A binder for this site had to cover exposed hydrophobic side chains on a few strands and loops while also accommodating the arginines and the glutamine among them, which favor hydrogen-bonding partners. The site belonged to a PTS EIIB type-1 domain-containing protein from Actinomycetales. All structures and binding effects described here were computed, not measured, and however believable, they remain predictions.

Target sequence: MTQAQQIIDALGGSDNITDLEACITRLRSQLVDPALVDEEALSKAGTFGVVTVGKTVQVIVGPSAEKVAEEINKLR

The starting design, a helical minibinder of 73 residues: SNDDDDDDEIKEIAKKLLNLYKKLKKNPDDEEAIKEMHEALKELAKRHGRGEEKVKKIKKPTRKDLIKIYLEF

Backbone model:
């Protein structure tokens, strides 16, 4: 299972993600239900932390953020 | 090696920024954390090659200024 798919699953699946884009080191996602986020699964996927503000959930992935966001948006 | 060094530095700056963000959420008046976050955001923008001027324009950074940039950056 790819990192991109692991992150999709940890964010509650494709149906839970209304938008996702890359920042410099983060994925900025808009979620239908932020309560579905599985932070342990995000950590196991190789991410470094999560910042939640309302329905915006940002996942710290490091310098590969643009590549990972591209892969996620292809899969979802 | 230089490409690997930049990736390692960017990763460490990202971890540092997350810790500083959490620190400022708990203690908004932590002046040293504000200074550290400003410097870390400048360094991140410099290494990434985008956004450095936006961060450098702030002469007297506040917690609000830096959190806004961090969450949008």
């Amino acid at each position: 299972m790819t990192q991109a798919q692991q992150i999709i699953d940890a964010l509650g699946g494709s149906d839970n993600i209304t938008d996702l884009e890359a920042c410099i080191t983060r994925l900025r996602s808009q979620l239908v239900d932020p309560a579905l986020v599985d932070e342990e699964a995000l950590s196991k996927a190789g991410t470094f932390g999560v910042v939640t503000v309302g329905k915006t959930v940002q996942v710290i992935v490091g310098p590969s953020a643009e590549k990972v966001a591209e892969e996620i948006n292809k899969l979802r | 090696s230089n490409d690997d060094d930049d990736d390692d530095e960017i990763k460490e700056i990202a971890k540092k920024l997350l810790n500083l963000y959490k620190k400022l959420k708990k203690n908004p008046d932590d002046e040293e954390a504000i200074k550290e976050m400003h410097e870390a955001l400048k360094e991140l923008a410099k290494r990434h090659g985008r956004g450095e001027e936006k961060v450098k324009k702030i002469k007297k950074p506040t917690r609000k200024d830096l959190i806004k940039i961090y969450l949008e950056f």

The binder's first helix lay across the target's Pro63, Phe48, Thr25, Ile60 and Val51, its second helix met Ile24 and Thr25, and its C-terminal backbone hydrogen-bonded to Ile24, Arg26, Arg28 and Gln58. Every mutation was in the binder. Each variant was built from and compared with the incumbent, the best design so far, and only a higher rank carried its mutations forward.

The first variant changed arginine 50 to tyrosine, in a loop where the arginine grazed the target's Ile24 and Glu66. The ranking was essentially unchanged. Tyrosine only brushed Ile24, suggesting that neither side chain contributed much in this setting.

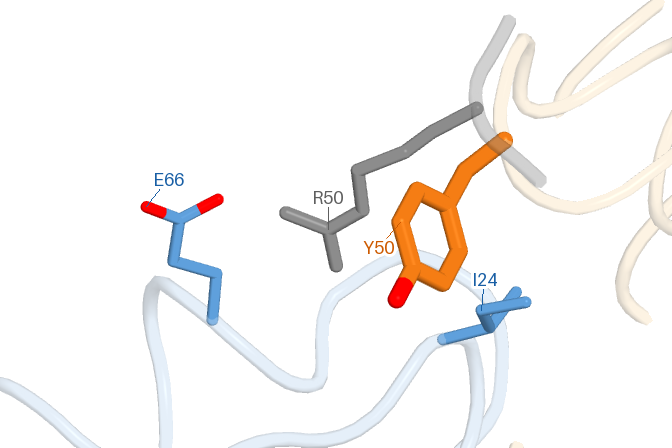
Arginine 50 (gray, old) to tyrosine (orange, new), with the target's Ile24 and Glu66 in blue. The close-ups each come from a single predicted structure, whose polar contacts are dashed; the text goes by what most predictions agree on, which may be fewer bonds.

Next came leucine 18 to serine, tyrosine 70 to phenylalanine and leucine 71 to phenylalanine. Leu18, in the first helix, rested on the target's Ile60. In the fourth helix, the Tyr70 backbone hydrogen-bonded to target Arg26, while Leu71 touched target Val53 and bonded through its backbone to Arg28 and Gln58. The variant ranked far lower. It could not be placed reliably on the target, so no contacts explained the loss.

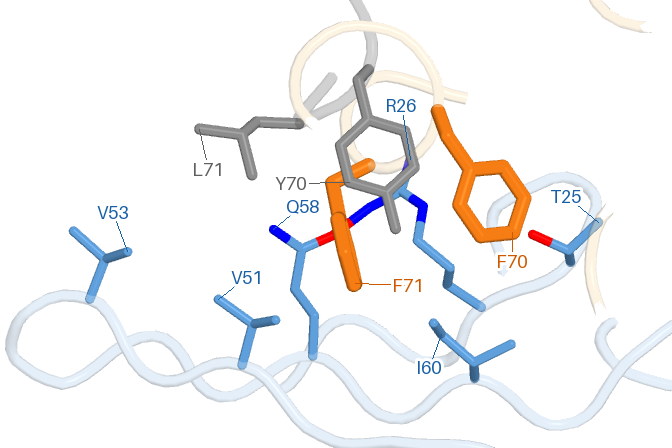
Leucine 71 and tyrosine 70 each to phenylalanine, near the target's Arg26, Val53 and Gln58.

Aspartate 7 to valine, where the first helix met target Pro63, was combined with tyrosine 70 to glutamate and leucine 71 to tryptophan, beside the target's arginines. This was predicted to diminish binding sharply. No dependable binding mode emerged; tryptophan may have been too bulky, though its effect was not isolated.

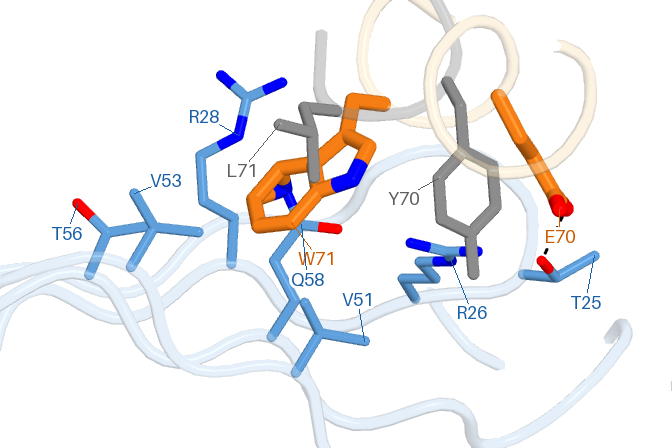
Leucine 71 to tryptophan and tyrosine 70 to glutamate, with the target's Arg26, Arg28 and Val53.

Another variant changed isoleucine 10 to methionine, also at target Pro63, and altered the same fourth-helix pair through tyrosine 70 to aspartate and leucine 71 to glutamate. It ranked lower, and its placement was uncertain. Acids might seem natural partners for arginines, but the original hydrogen bonds came from the binder's backbone and required no charged side chain.

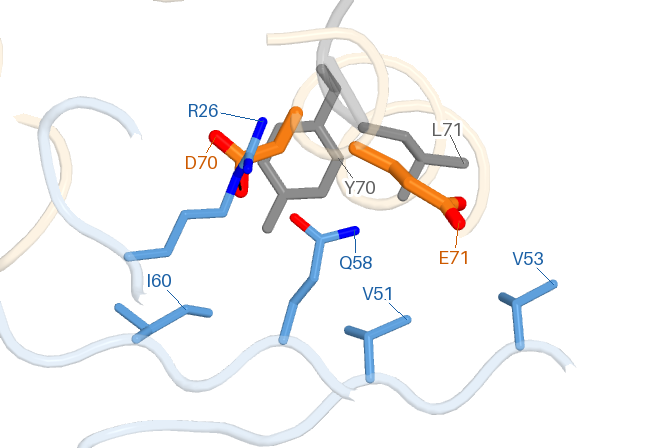
Leucine 71 to glutamate and tyrosine 70 to aspartate, beside the target's Arg26, Val53 and Gln58.

Leucine 71 to proline altered only the residue touching the target's Val53, Arg28 and Gln58. Expected affinity fell steeply, with no trustworthy complex. Proline lacks an amide hydrogen and may have distorted the helical turn that presented the backbone to the target.

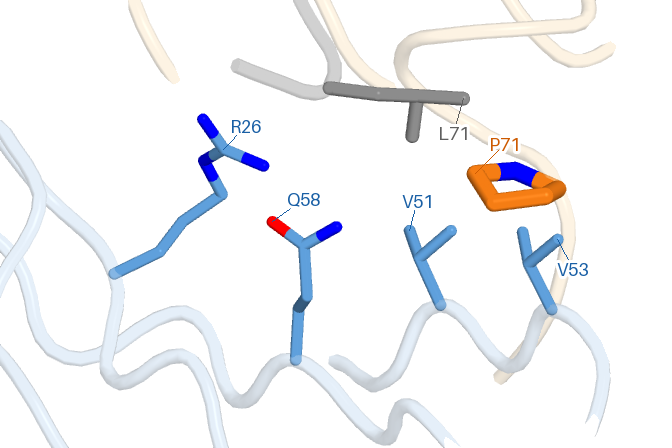
Leucine 71 to proline, overlaid on the incumbent's pose near the target's Val53 and Gln58.

Leucine 71 to isoleucine put an isomer at the same contact with target Val53. The mutation was predicted to diminish binding and left the docking unresolved. Hydrophobicity alone therefore seemed insufficient: isoleucine branches closer to the backbone, which may have suited the site or the helix less well.

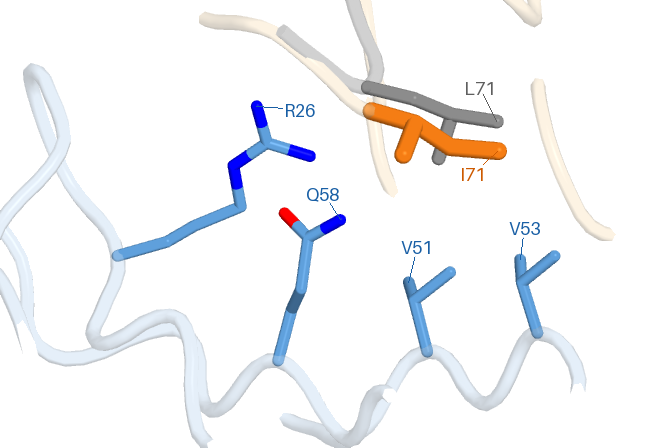
Leucine 71 to isoleucine, with the target's Val51, Val53 and Gln58.

Aspartate 7 to glutamate, tyrosine 21 to lysine, tyrosine 70 to histidine and glutamate 72 to aspartate came together. Asp7 and Tyr21 lay against the target's Pro63 and Val51, while the other two made backbone hydrogen bonds to its Arg26 and Arg28. The combination ranked far lower and had no reliable geometry. Placing a charge against Val51 was one possible cost.

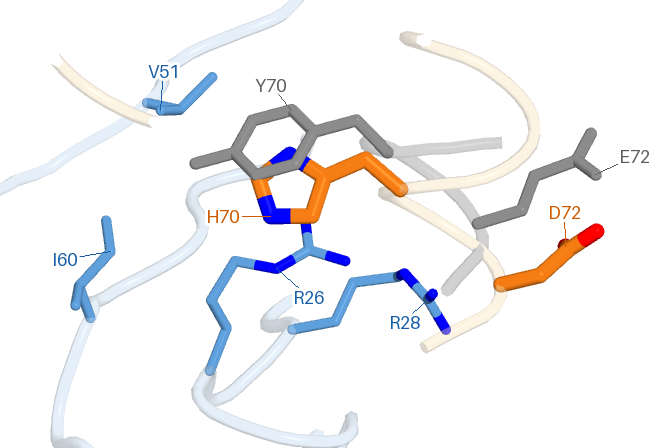
Tyrosine 70 to histidine and glutamate 72 to aspartate, overlaid on the incumbent's pose by the target's Arg26 and Arg28.

The following variant carried aspartate 7 to asparagine and isoleucine 10 to tyrosine, both at target Pro63, tyrosine 21 to methionine at target Val51, and leucine 71 to serine at target Val53. These were expected to reduce affinity greatly. No credible arrangement was found, although losing Leu71 could have contributed, given the single mutations there.

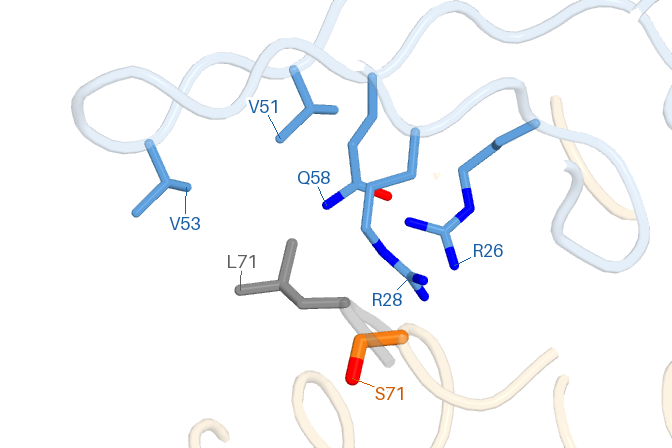
Leucine 71 to serine, superimposed on the incumbent's pose with the target's Arg28, Val53 and Gln58.

Aspartate 7 to asparagine returned alongside histidine 48 to threonine, lysine 60 to glutamate and glutamate 72 to glutamine. The binder's Asp7, His48 and Glu72 contacted target Pro63, Ile24 and Arg28 respectively; its loop residue Lys60 had no lasting partner. Predicted binding stayed about level. Those contacts survived, and binder Arg50 settled against Ile24, so these positions appeared tolerant.

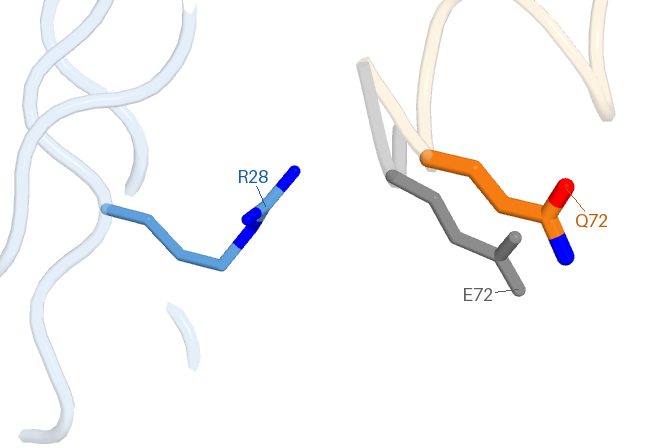
Glutamate 72 to glutamine, beside the target's Arg28.

Alanine 14 to tyrosine, where the first helix touched target Thr25, accompanied histidine 48 to valine, tyrosine 70 to tryptophan and phenylalanine 73 to leucine. Tyr70 bonded to target Arg26; His48 and Phe73 leaned on target Ile24, with Phe73 also pairing backbone to backbone. The design ranked far below the incumbent and could not be docked with confidence. Crowding by the larger rings was a possible cause.

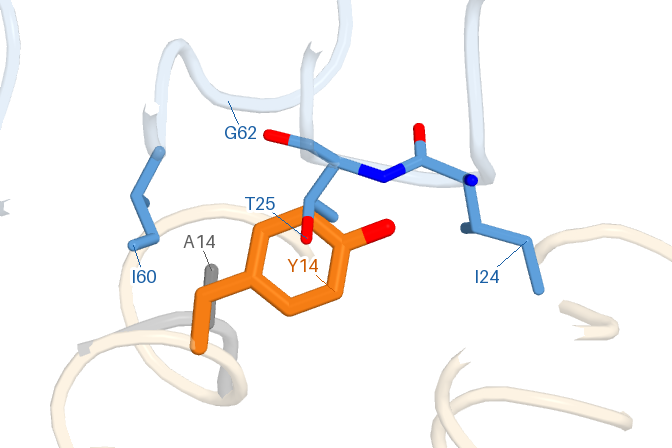
Alanine 14 to tyrosine, overlaid on the incumbent's pose near the target's Thr25 and Ile60.

Alanine 14 to leucine and lysine 15 to arginine, facing target Thr25 and Phe48, were joined by histidine 48 to threonine and glutamate 72 to glutamine, at target Ile24 and Arg28. The modelled interface improved, and this variant became the incumbent. Leu14 reached target Ile60 as well as Thr25, Arg15 and Thr48 kept their partners, and Gln72 lost its hydrogen bond. Elsewhere in the binder, Phe73 gained backbone hydrogen bonds with Thr25 and Arg50 met Ile24, while Leu18 eased off Ile60 and Leu44 off Ile24. Since Thr48 and Gln72 had appeared in a neutral variant, leucine filling spare hydrophobic space was a plausible, unproven explanation.

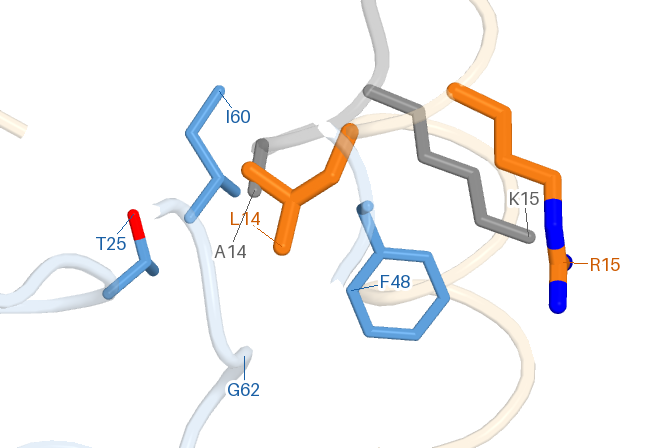
Alanine 14 to leucine and lysine 15 to arginine, with the target's Thr25, Phe48 and Ile60.

Lysine 11 to isoleucine changed a first-helix residue lying on target Phe48. This mutation was predicted to boost binding and was carried forward. Isoleucine touched the same ring, probably offering it a firmer nonpolar surface than a flexible, charged lysine had.

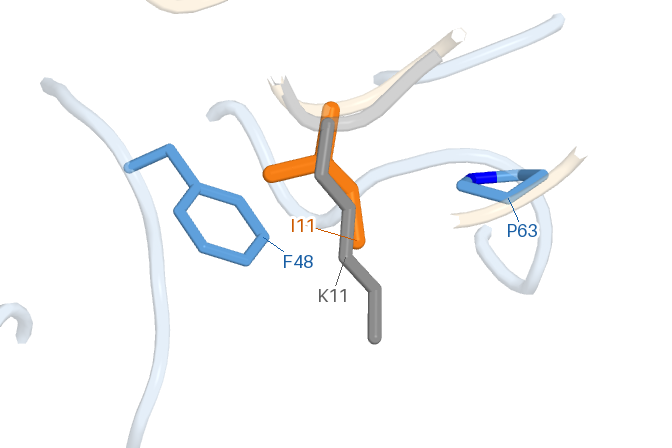
Lysine 11 to isoleucine, near the target's Phe48 and Pro63.

Aspartate 7 to tyrosine, tyrosine 21 to phenylalanine and leucine 71 to methionine revisited the contacts with target Pro63, Val51 and Val53. The modelled interface deteriorated. Tyr7 and Phe21 retained their partners, and Met71 still bonded to target Arg28, but it shifted from Val53 to Val51 and lost the Gln58 bond, which may account for the decline.

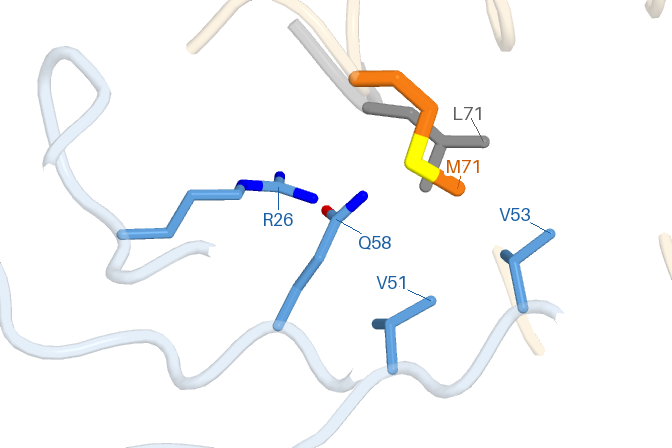
Leucine 71 to methionine, with the target's Val51, Val53 and Gln58.

Aspartate 6 to asparagine in the first helix, with asparagine 27 to glutamate and glycine 51 to leucine in loops, changed residues without persistent target contacts. The variant ranked higher and took over as incumbent. The binder's Leu51 now lay against target Ile24, although Leu71 lost its bond to target Gln58. Asn6 and Glu27 stayed out of contact, making added hydrophobic coverage the likeliest reason, though it was not tested alone.

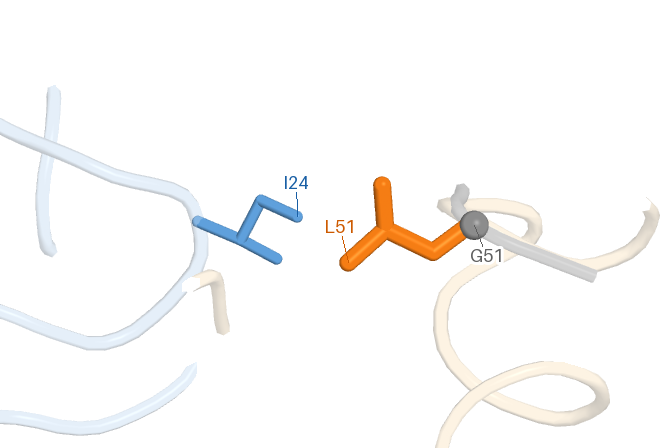
Glycine 51 to leucine, beside the target's Ile24.

Tyrosine 70 to phenylalanine, glutamine 72 to phenylalanine and phenylalanine 73 to methionine reworked the C-terminus. By now Tyr70 both rested on and bonded to target Arg26, Gln72 skimmed target Cys23, Ile24 and Arg28, and Phe73 engaged target Ile24 and Thr25. A large reduction in affinity was expected. Phe72 contacted Cys23 and Ile24 and bonded to Arg28, and Leu71 gained contacts with target Val51 and Gln58. However, Phe70 kept only its hydrogen bond, Met73 lost the backbone pairing with Ile24, and binder Leu51 left Ile24. These losses apparently outweighed the gains.

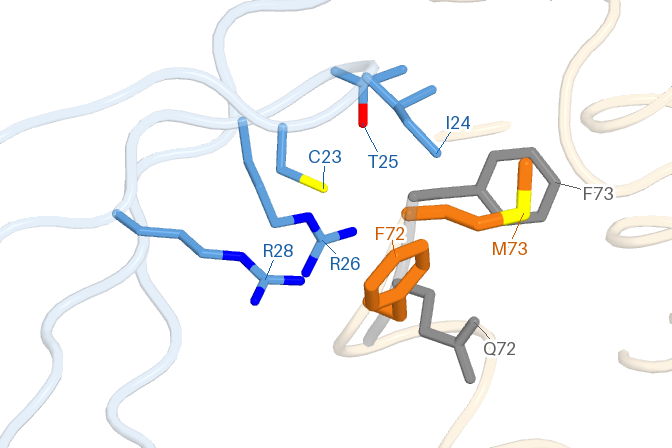
Phenylalanine 73 to methionine and glutamine 72 to phenylalanine, with the target's Cys23, Ile24, Thr25 and Arg28.

Isoleucine 11 to lysine, leucine 51 to proline and tyrosine 70 to phenylalanine altered the contacts with target Phe48, Ile24 and Arg26, while aspartate 65 to alanine changed a noncontacting fourth-helix residue. The modelled interface deteriorated markedly. Lys11 touched target Phe48 and Pro63, and Leu18 and Leu71 picked up target Phe48 and Val51, but Pro51 lost Ile24 and Phe70 again kept only its bond to Arg26. Undoing earlier gains probably hurt, and the missing tyrosine hydroxyl may have added to the cost.

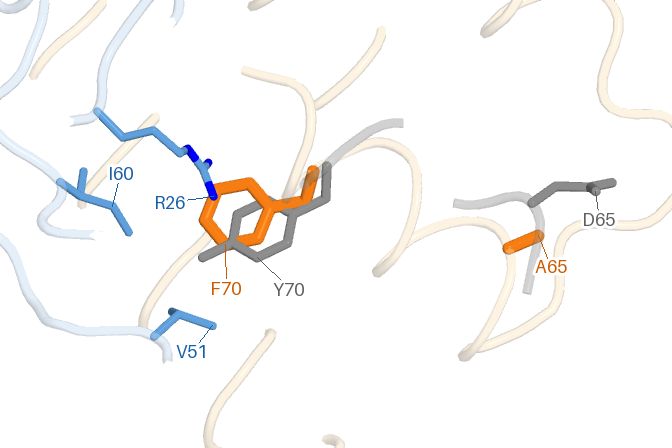
Tyrosine 70 to phenylalanine and aspartate 65 to alanine, with the target's Arg26, Val51 and Ile60.

Leucine 18 to valine, arginine 50 to glutamate and glutamine 72 to glutamate followed. Leu18 lightly touched target Phe48, Gly49, Val51 and Ile60, Arg50 lay on target Ile24, and Gln72 remained loosely engaged near target Arg28. This variant ranked lower. Val18 stayed marginal, Glu50 kept Ile24, Glu72 regained the backbone bond to Arg28, and Ile11 and Leu71 added target Pro63 and Val51. The contacts did not explain the result.

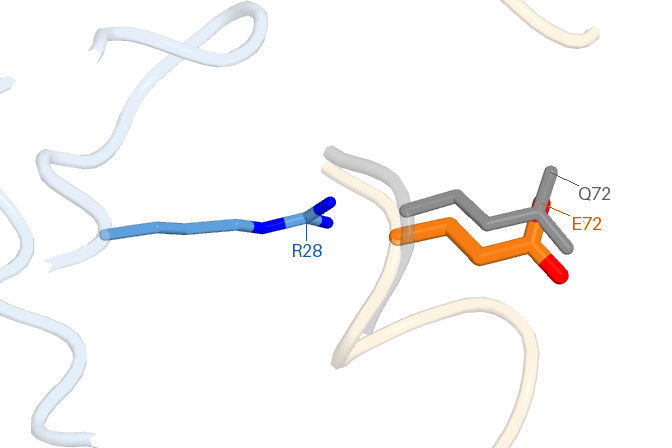
Glutamine 72 to glutamate, near the target's Arg28.

The best design overall was thus the variant that introduced Leu51. It ranked far higher than the start, had a confidently predicted interface, and carried Asn6, Ile11, Leu14, Arg15, Glu27, Thr48, Leu51 and Gln72.

Its sequence: SNDDDNDDEIIEILRKLLNLYKKLKKEPDDEEAIKEMHEALKELAKRTGRLEEKVKKIKKPTRKDLIKIYLQF

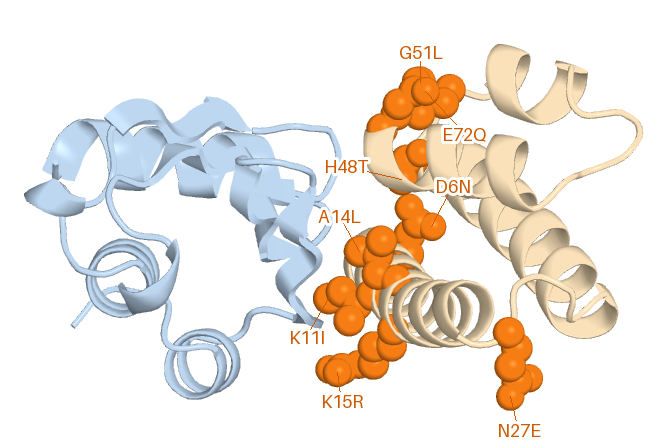
The final complex, with the target pale blue, the binder pale orange and side chains differing from the start as orange spheres.

For this target, the predictions favored a largely nonpolar face on the binder's first helix: Ile10 on target Pro63, Ile11 rather than lysine on Phe48, a medium-sized Leu14 across Thr25 and Ile60, and Tyr21 on Val51. They also favored surrounding target Ile24 with the binder's Thr48, Arg50, Leu51 and Phe73. The target's polar groups were best met by C-terminal backbone hydrogen bonds, with Tyr70 lying on target Arg26 and Leu71 on target Val53. The predictions argued most directly against replacing Leu71, even conservatively. Variants that replaced Tyr70 or Phe73, or put tyrosine at position 14, also ranked lower, though those mutations always came with others.